# Nanobody replacements against a Spirochaetaceae glutaredoxin family protein

The target is a glutaredoxin family protein from a Spirochaetaceae bacterium.

Target sequence: MPHQPESQDSLRYTDVNGSNNSNNVTVFALQRCGPCRDAKAFLDAHDVAYRYITVDWQLPDTRHAIKQRLEQAHGTRPIYPAIEVNGTLHFGFDAEQWTRLLDLGNGP

Starting nanobody, numbered sequentially: QVQLVESGGGLVQPRGSLRLSCAASGFTGTIFIMSWYRQAPGKEREMVSTILDDGSIINYSDSVKGRFTISRDNAKNTVYLHMNSLKPEDTAVYYCNANYGRYDPWGQGTQVTVSS

Structure prediction before any mutation:
Amino acid sequence: MPHQPESQDSLRYTDVNGSNNSNNVTVFALQRCGPCRDAKAFLDAHDVAYRYITVDWQLPDTRHAIKQRLEQAHGTRPIYPAIEVNGTLHFGFDAEQWTRLLDLGNGP
Amino acid sequence: QVQLVESGGGLVQPRGSLRLSCAASGFTGTIFIMSWYRQAPGKEREMVSTILDDGSIINYSDSVKGRFTISRDNAKNTVYLHMNSLKPEDTAVYYCNANYGRYDPWGQGTQVTVSS
């Protein structure tokens, strides 16, 4: 299993560096999740800076709180991956949507 | 520029009580995780307690269990540490910490001194 950085006792995550770092980006994912792998590949290909949180890897209370937070934002059971951009959550990976959210098309 | 500001520290007698506050500002949305840490002179910073945005408490260090309670008021964006049965060993600078997206800001700390 990949080594997880020690940053806070209550939350396990991996920080990925990238030159596209103007947005505050967090991805909530599952260990066994094809769309999550696609989303990670997309972010890496666009050199996005982000925090990656594998919900399966969290201690039970942290895992519960993440799921509750995502469920409240989605209005129903979450669709993974979820991406949080500057404090706003979006559900499911969609390359066109994520390009717009992260301003990766270099706009006009 | 998220800011965390601790308050409520001071000098207290053994078996006394204090309430620490940590007010957060400069963010959008909800701060997912807030924590208290402490650092005694000559020691490394250690976790004291952690609370999630839904109010769930995920940890207390063994040294404070039964004596300290963490709580949170999301309407005020403030986390509290209620300290009871204080001991000289609790003397430290208490720091507030948050997880907010990719940022893990720290406050400047508030001194708690329990007389021996």

All structures and binding outcomes here are computational predictions, not laboratory measurements.

## A98E + D104L

In the binder's CDR3, A98 has no lasting contact, while D104 hydrogen-bonds to target Y13 and forms a salt bridge with R51. The mutant is predicted to bind far more weakly than the starting design, which remains the template. It has no reliable placement. Leucine cannot make either polar bond, although the added glutamate may also matter.

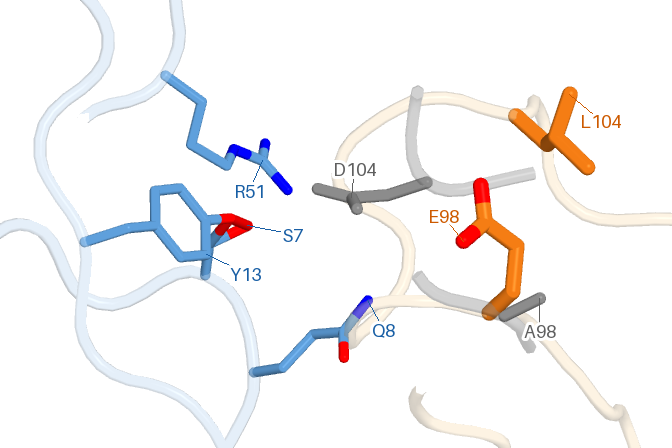
D104L and A98E overlaid on the template pose near target Y13 and R51, with old side chains gray, new ones orange and target residues blue. The close-ups each come from a single predicted structure, whose polar contacts are dashed; only those that persist from model to model count as bonds in the text.

## G29P + F32A + T50V + G101V

In CDR1, G29 grazes target G87, and F32 lies against L11, I66 and R69. T50 in CDR2 has no steady partner, and the G101 backbone in CDR3 bonds to target R51. The modelled interaction gets much weaker, with no dependable pose. Removing the ring and restricting two flexible glycines are both plausible causes.

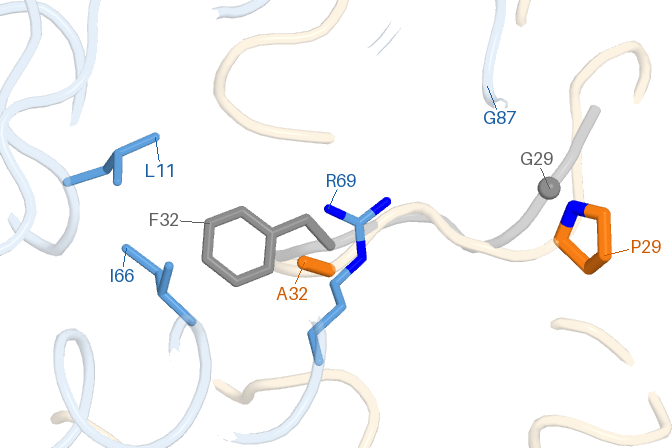
F32A and G29P overlaid on the template pose beside target L11, I66, R69 and G87.

## F32Q + D54Y + I57M + D104L

F32 and D104 hold the contacts described above, while CDR2 residues D54 and I57 only brush target helix residues A65 and D61, respectively. Predicted binding falls sharply and the complex is poorly defined. A polar group in a nonpolar site and the missing salt bridge could each contribute.

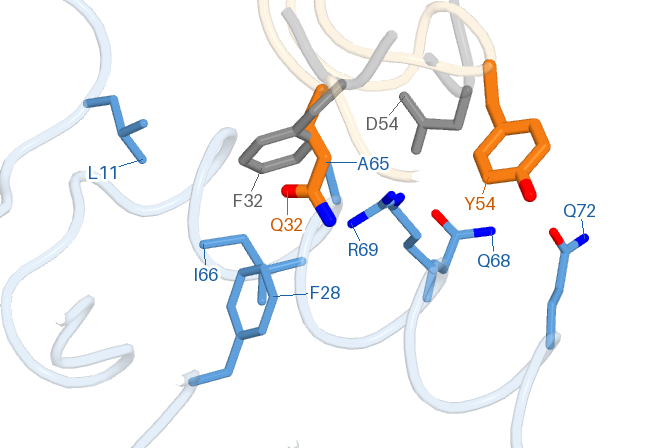
F32Q and D54Y overlaid on the template pose near target L11, A65, I66 and R69.

## I33R + I58L

I33 in CDR1 rests on target L11, and I58 in CDR2 skims D61 and T62. This pair is predicted to bind far more weakly, without a trustworthy pose. Arginine's charge may suit the leucine surface poorly, but its effect is not isolated.

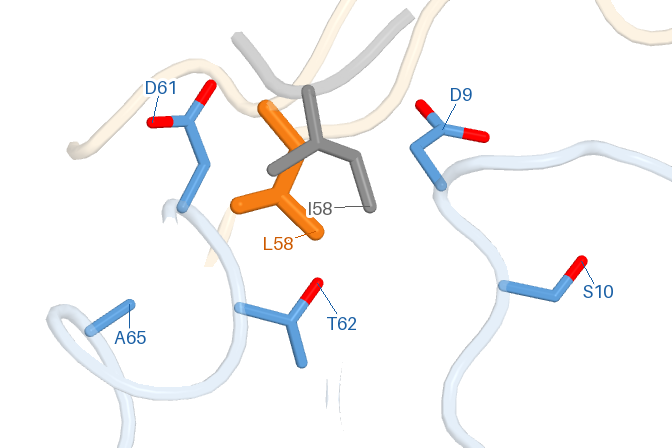
I58L beside target D61, T62 and A65.

## F32Y + I33L + I58L + N99L

F32, I33 and CDR3 residue N99 all touch target L11, while I58 lightly meets the helix. The modelled interaction weakens greatly. No credible arrangement emerges to show which replacement is responsible.

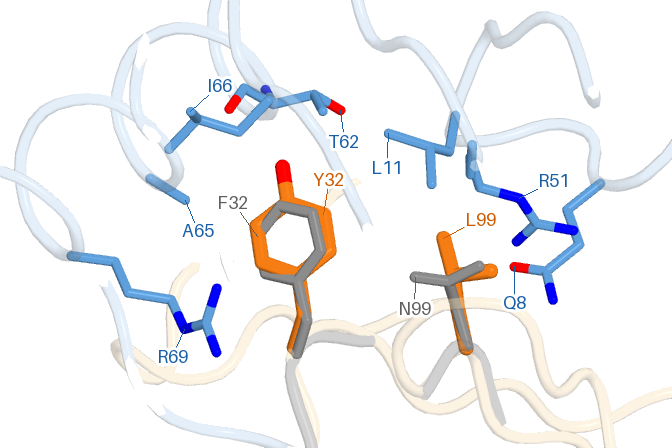
F32Y and N99L overlaid on the template pose around target L11, I66 and R69.

## F32D

This replacement alone removes the binder ring that contacts target L11, I66 and R69. Much weaker binding is predicted, and the placement becomes uncertain. Although aspartate could pair with arginine, this site probably needs nonpolar bulk more than an opposite charge.

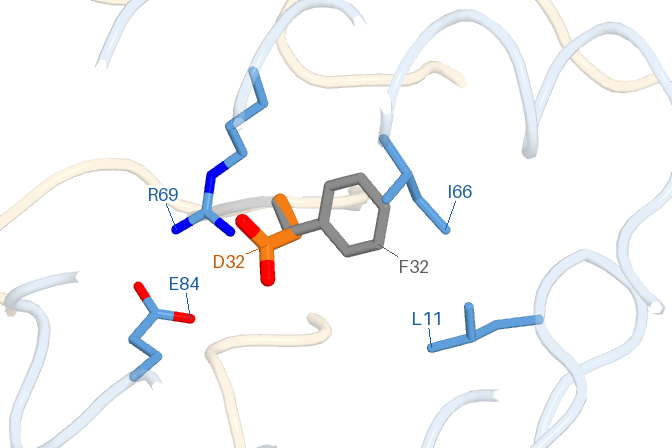
F32D overlaid on the template pose among target L11, I66, R69 and E84.

## Y100M

Y100 in CDR3 makes only glancing contact with target N24. The mutant is predicted to bind far more weakly and has no well-defined pose. That slight contact does not explain the loss; the ring may support the loop's shape.

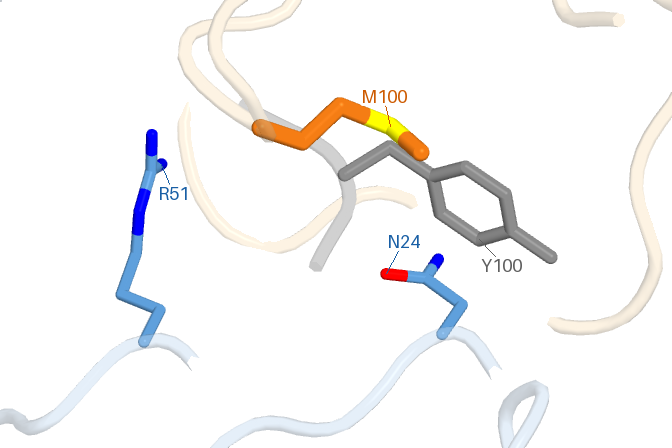
Y100M overlaid on the template pose near target N24 and R51.

## N97H

N97, at the base of CDR3, has no persistent target contact. The modelled interaction gets stronger, and this mutant becomes the template. Histidine also makes no steady contact, but binder I58 now packs against target A65, and binder D53 approaches the like-charged target E84. The benefit is presumably indirect, perhaps through loop positioning.

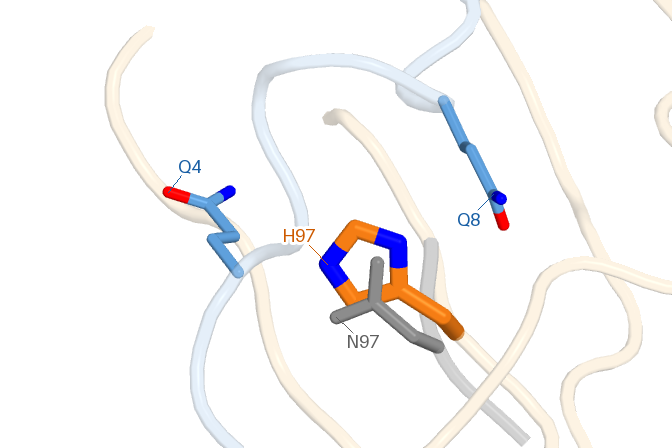
N97H with target Q4 and Q8.

## D104G

Binder D104 bonds to target Y13 and pairs with R51. Predicted binding drops steeply from that of the new template. Glycine keeps neither contact and the pose shifts. Binder T28 loses its bond to target N86, although F32 gains L70 and L89. A polar side chain at 104 seems to help hold the orientation.

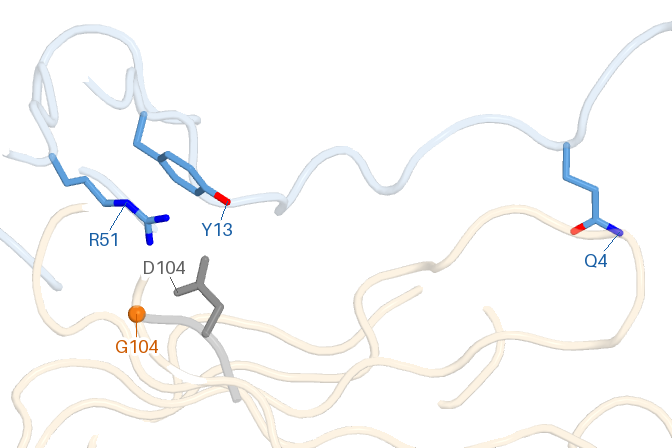
D104G near target Y13 and R51.

## T28K + I33L + N99L + D104S

T28 in CDR1 bonds to the target N86 backbone, I33 and N99 touch L11, and D104 engages Y13 and R51. The combination is predicted to bind more tightly and becomes the template. K28 lies against N86, L33 against S10 and L99 against L11, while S104 hydrogen-bonds to R51. Binder framework residue Y37 gains backbone partners at target Q8 and S10.

Leucine plausibly suits L11 better than asparagine does, but no single replacement can be credited. The salt bridge at 104 appears dispensable here, where serine preserves a polar link.

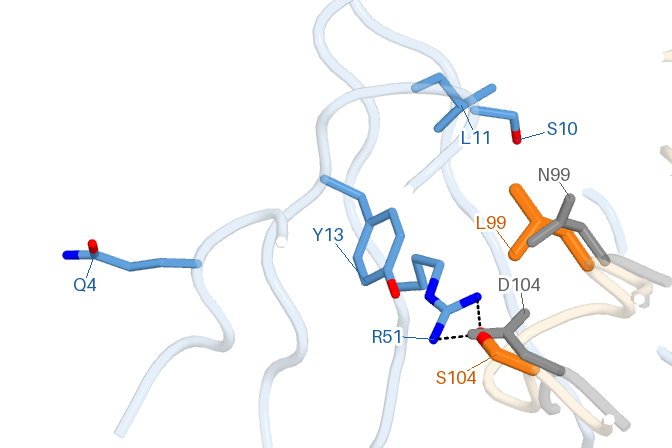
N99L and D104S beside target S10, L11, Y13 and R51.

## G29A + D53N + Y100D + Y103F

G29 brushes target N86 and G87, and D53 in CDR2 forms a salt bridge with R69 while lying near E84. In CDR3, the Y100 backbone bonds to target N24, which Y103 also touches. The modelled interaction is much weaker, with no convincing pose. Neutralizing D53 or removing the Y100 ring could be responsible.

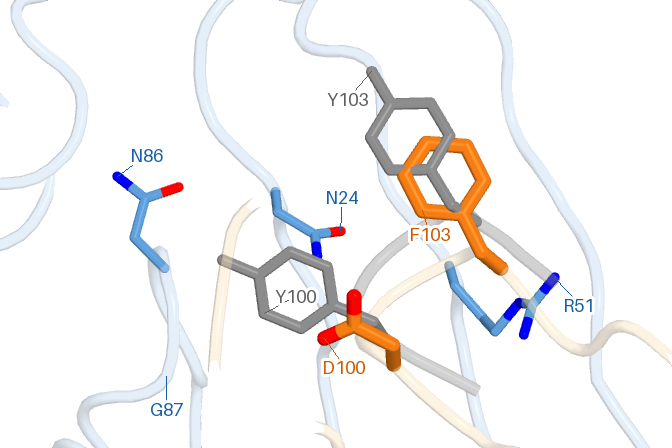
Y100D and Y103F near target N24, R51, N86 and G87.

## I58L + R102K

I58 sits on target D61, T62 and A65. R102 in CDR3 bonds to the target N21 backbone, uses its own backbone to bond with N24 and R51, and rests on A49 and Y50. The mutant is predicted to bind far more weakly.

L58 retains only T62. K102 keeps A49 and R51 and gains N17, but loses its other partners. Binder Y37 also gives up its bonds to the target backbone. Side-chain shape probably matters beyond charge or hydrophobicity, at either or both positions.

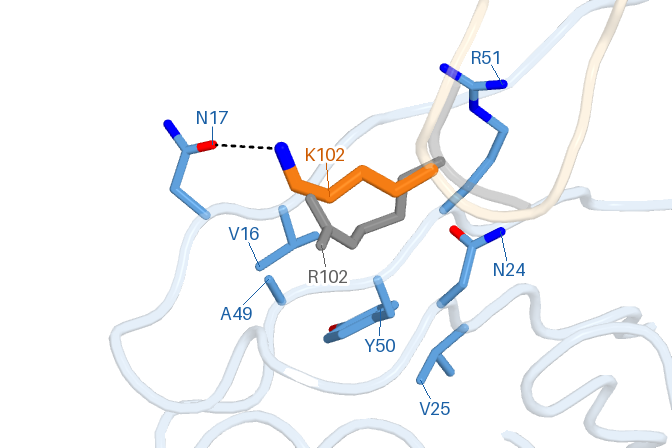
R102K among target N17, N24, A49, Y50 and R51.

## F32Y + S104A

Binder F32 contacts target L11, F28, I66 and R69, and S104 bonds to R51. A large loss of binding is predicted, and the pose is unresolved. Adding a hydroxyl to a largely nonpolar site and removing one from a polar site could both be costly.

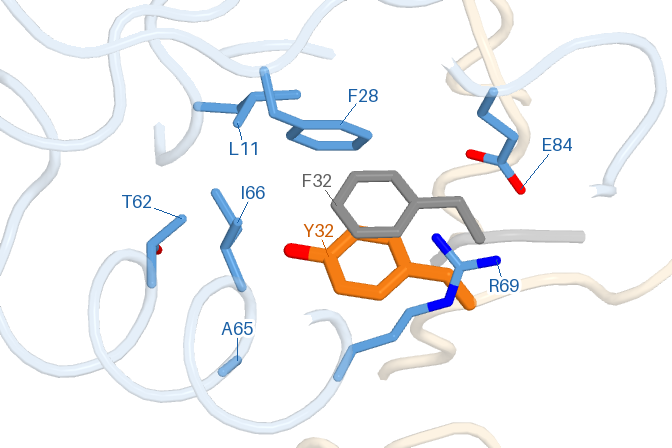
F32Y beside target L11, F28, I66 and R69.

## R102Y + Y103F

R102 spans target N21, N24 and strand residues Y50 and R51, along with A49, while Y103 leans on N24. The modelled interaction becomes far weaker. Y102 still covers A49 and Y50 and bonds to N17, but arginine's hydrogen bonds are gone, and F103 makes only marginal contacts. Binder T30 also loses its backbone bond to target G87. Packing at 102 may be insufficient without that polar network.

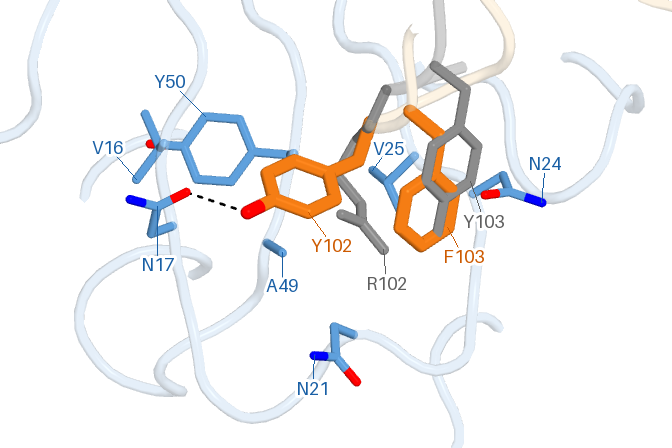
R102Y and Y103F near target N17, N24, A49 and Y50.

## F32W

Binder F32 occupies the site formed by target L11, F28, I66 and R69. With tryptophan, predicted binding is much weaker. W32 keeps those partners and adds I53, yet binder T30 and Y37 lose their bonds to the target G87 and Q8 backbones. The larger ring probably displaces the surrounding interface.

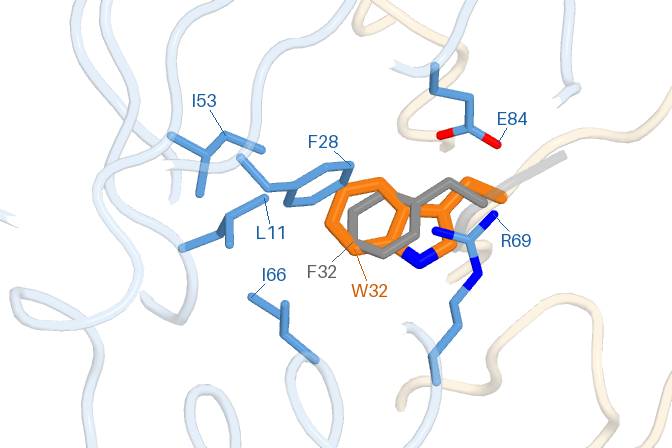
F32W among target L11, F28, I53, I66 and R69.

## T30V + F32I + D54E + G101Y

T30 in CDR1 shares a backbone bond with target G87, F32 fills its nonpolar site, and D54 touches R69. The G101 backbone bonds to target T26 and R51. This mutant is predicted to bind far more weakly and cannot be placed reliably. Tyrosine may crowd the close approach of glycine to the strands, though the other replacements obscure the cause.

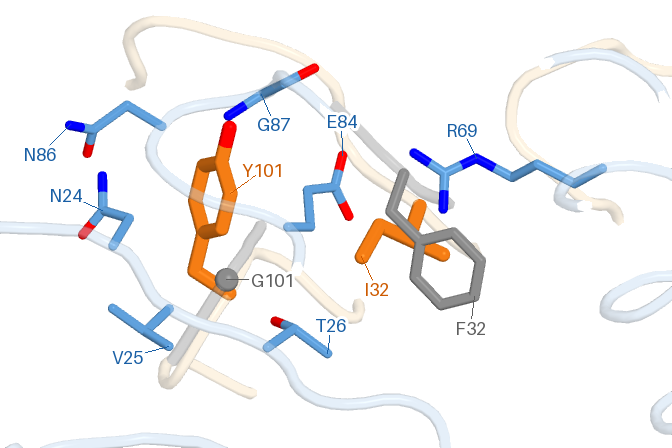
G101Y and F32I near target T26, R69, E84 and G87.

## F32M + Y100W

F32 touches target L11, F28, I66 and R69, while Y100 bonds to N24 through its backbone. The modelled interaction is essentially unchanged, and the template stays. M32 retains F28 and R69, and W100 keeps the backbone bond. Flexible methionine may adapt to the site while tryptophan preserves an aromatic ring at 100, although opposing effects could also cancel.

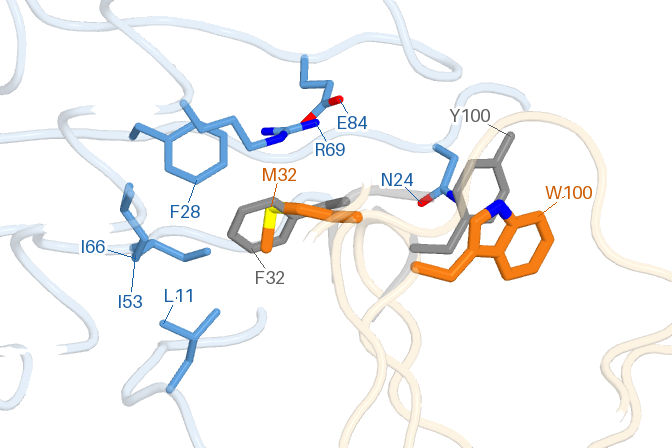
F32M and Y100W with target N24, F28, I66 and R69.

## G29A + L33E + I58S + Y103R

G29 skims target N86 and G87, L33 touches S10, I58 covers D61, T62 and A65, and Y103 meets N24. Predicted binding declines severely, leaving no secure pose. Making positions 33 and 58 polar may sacrifice packing, but neither effect is isolated.

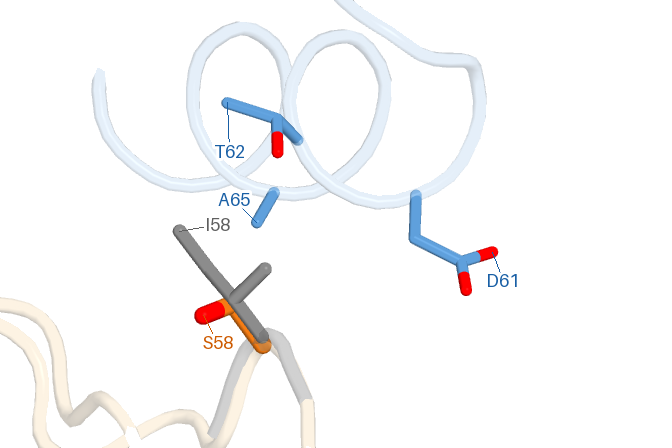
I58S overlaid on the template pose beside target D61, T62 and A65.

## S56T + Y103G

S56 in CDR2 has no stable contact, and Y103 rests on target N24. The mutant is predicted to bind more tightly and is carried forward. Neither new residue steadily touches the target. Elsewhere, binder T30 gains another bond to target G87, F32 reaches L70, and Y37 adds a bond to S10. Y37 releases Q8, and Y100 loses its bond to N24. Glycine may let CDR3 settle differently, but threonine could also contribute.

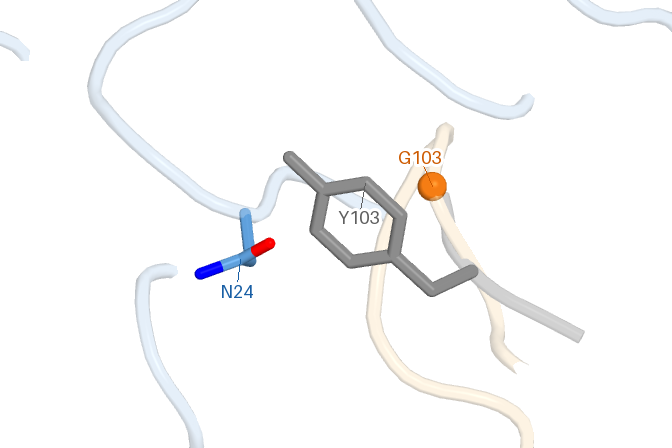
Y103G beside target N24.

## Final design and target preferences

The best design carries T28K + I33L + S56T + N97H + N99L + Y103G + D104S. It has a confidently modelled interface and is predicted to bind far more tightly than the starting nanobody.

Final sequence: QVQLVESGGGLVQPRGSLRLSCAASGFKGTIFLMSWYRQAPGKEREMVSTILDDGTIINYSDSVKGRFTISRDNAKNTVYLHMNSLKPEDTAVYYCHALYGRGSPWGQGTQVTVSS

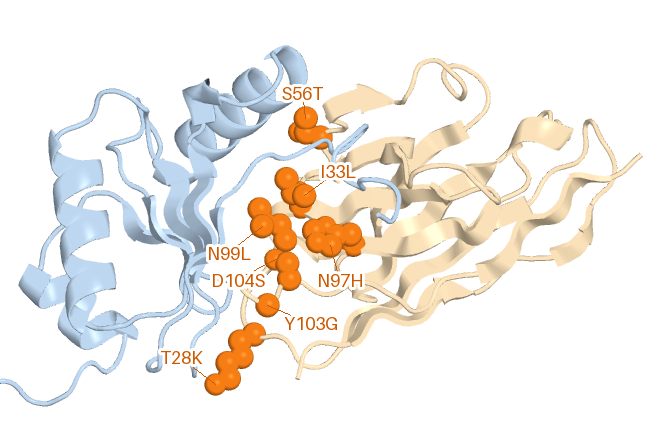
The final complex, with the target pale blue, the binder pale orange and side chains that differ from the start as orange spheres.

The predictions favor a nonpolar center with polar contacts around it. Binder F32 meets target F28, I66, R69, L70 and L89, while L99 covers L11, F28 and I53. Position 32 suits phenylalanine and tolerates methionine alongside W100; aspartate and tryptophan there are each disfavored. Along the target helix, the favored designs keep binder I58 against D61, T62 and A65, and D53 paired with R69.

In CDR3, the predictions favor an aromatic residue at 100, glycine at 101 against target T26, arginine at 102 beside N17, A49 and Y50, and a hydrogen-bonding side chain at 104 for R51. Histidine at 97 appears to help indirectly, and position 103 needs no ring. Support for keeping I58, D53, G101 and R102 comes only from combined replacements. The models argue against methionine at 100, glycine at 104, and added bulk that disturbs the outer hydrogen bonds, such as those from binder T30 and Y37 to target G87 and the segment around S10.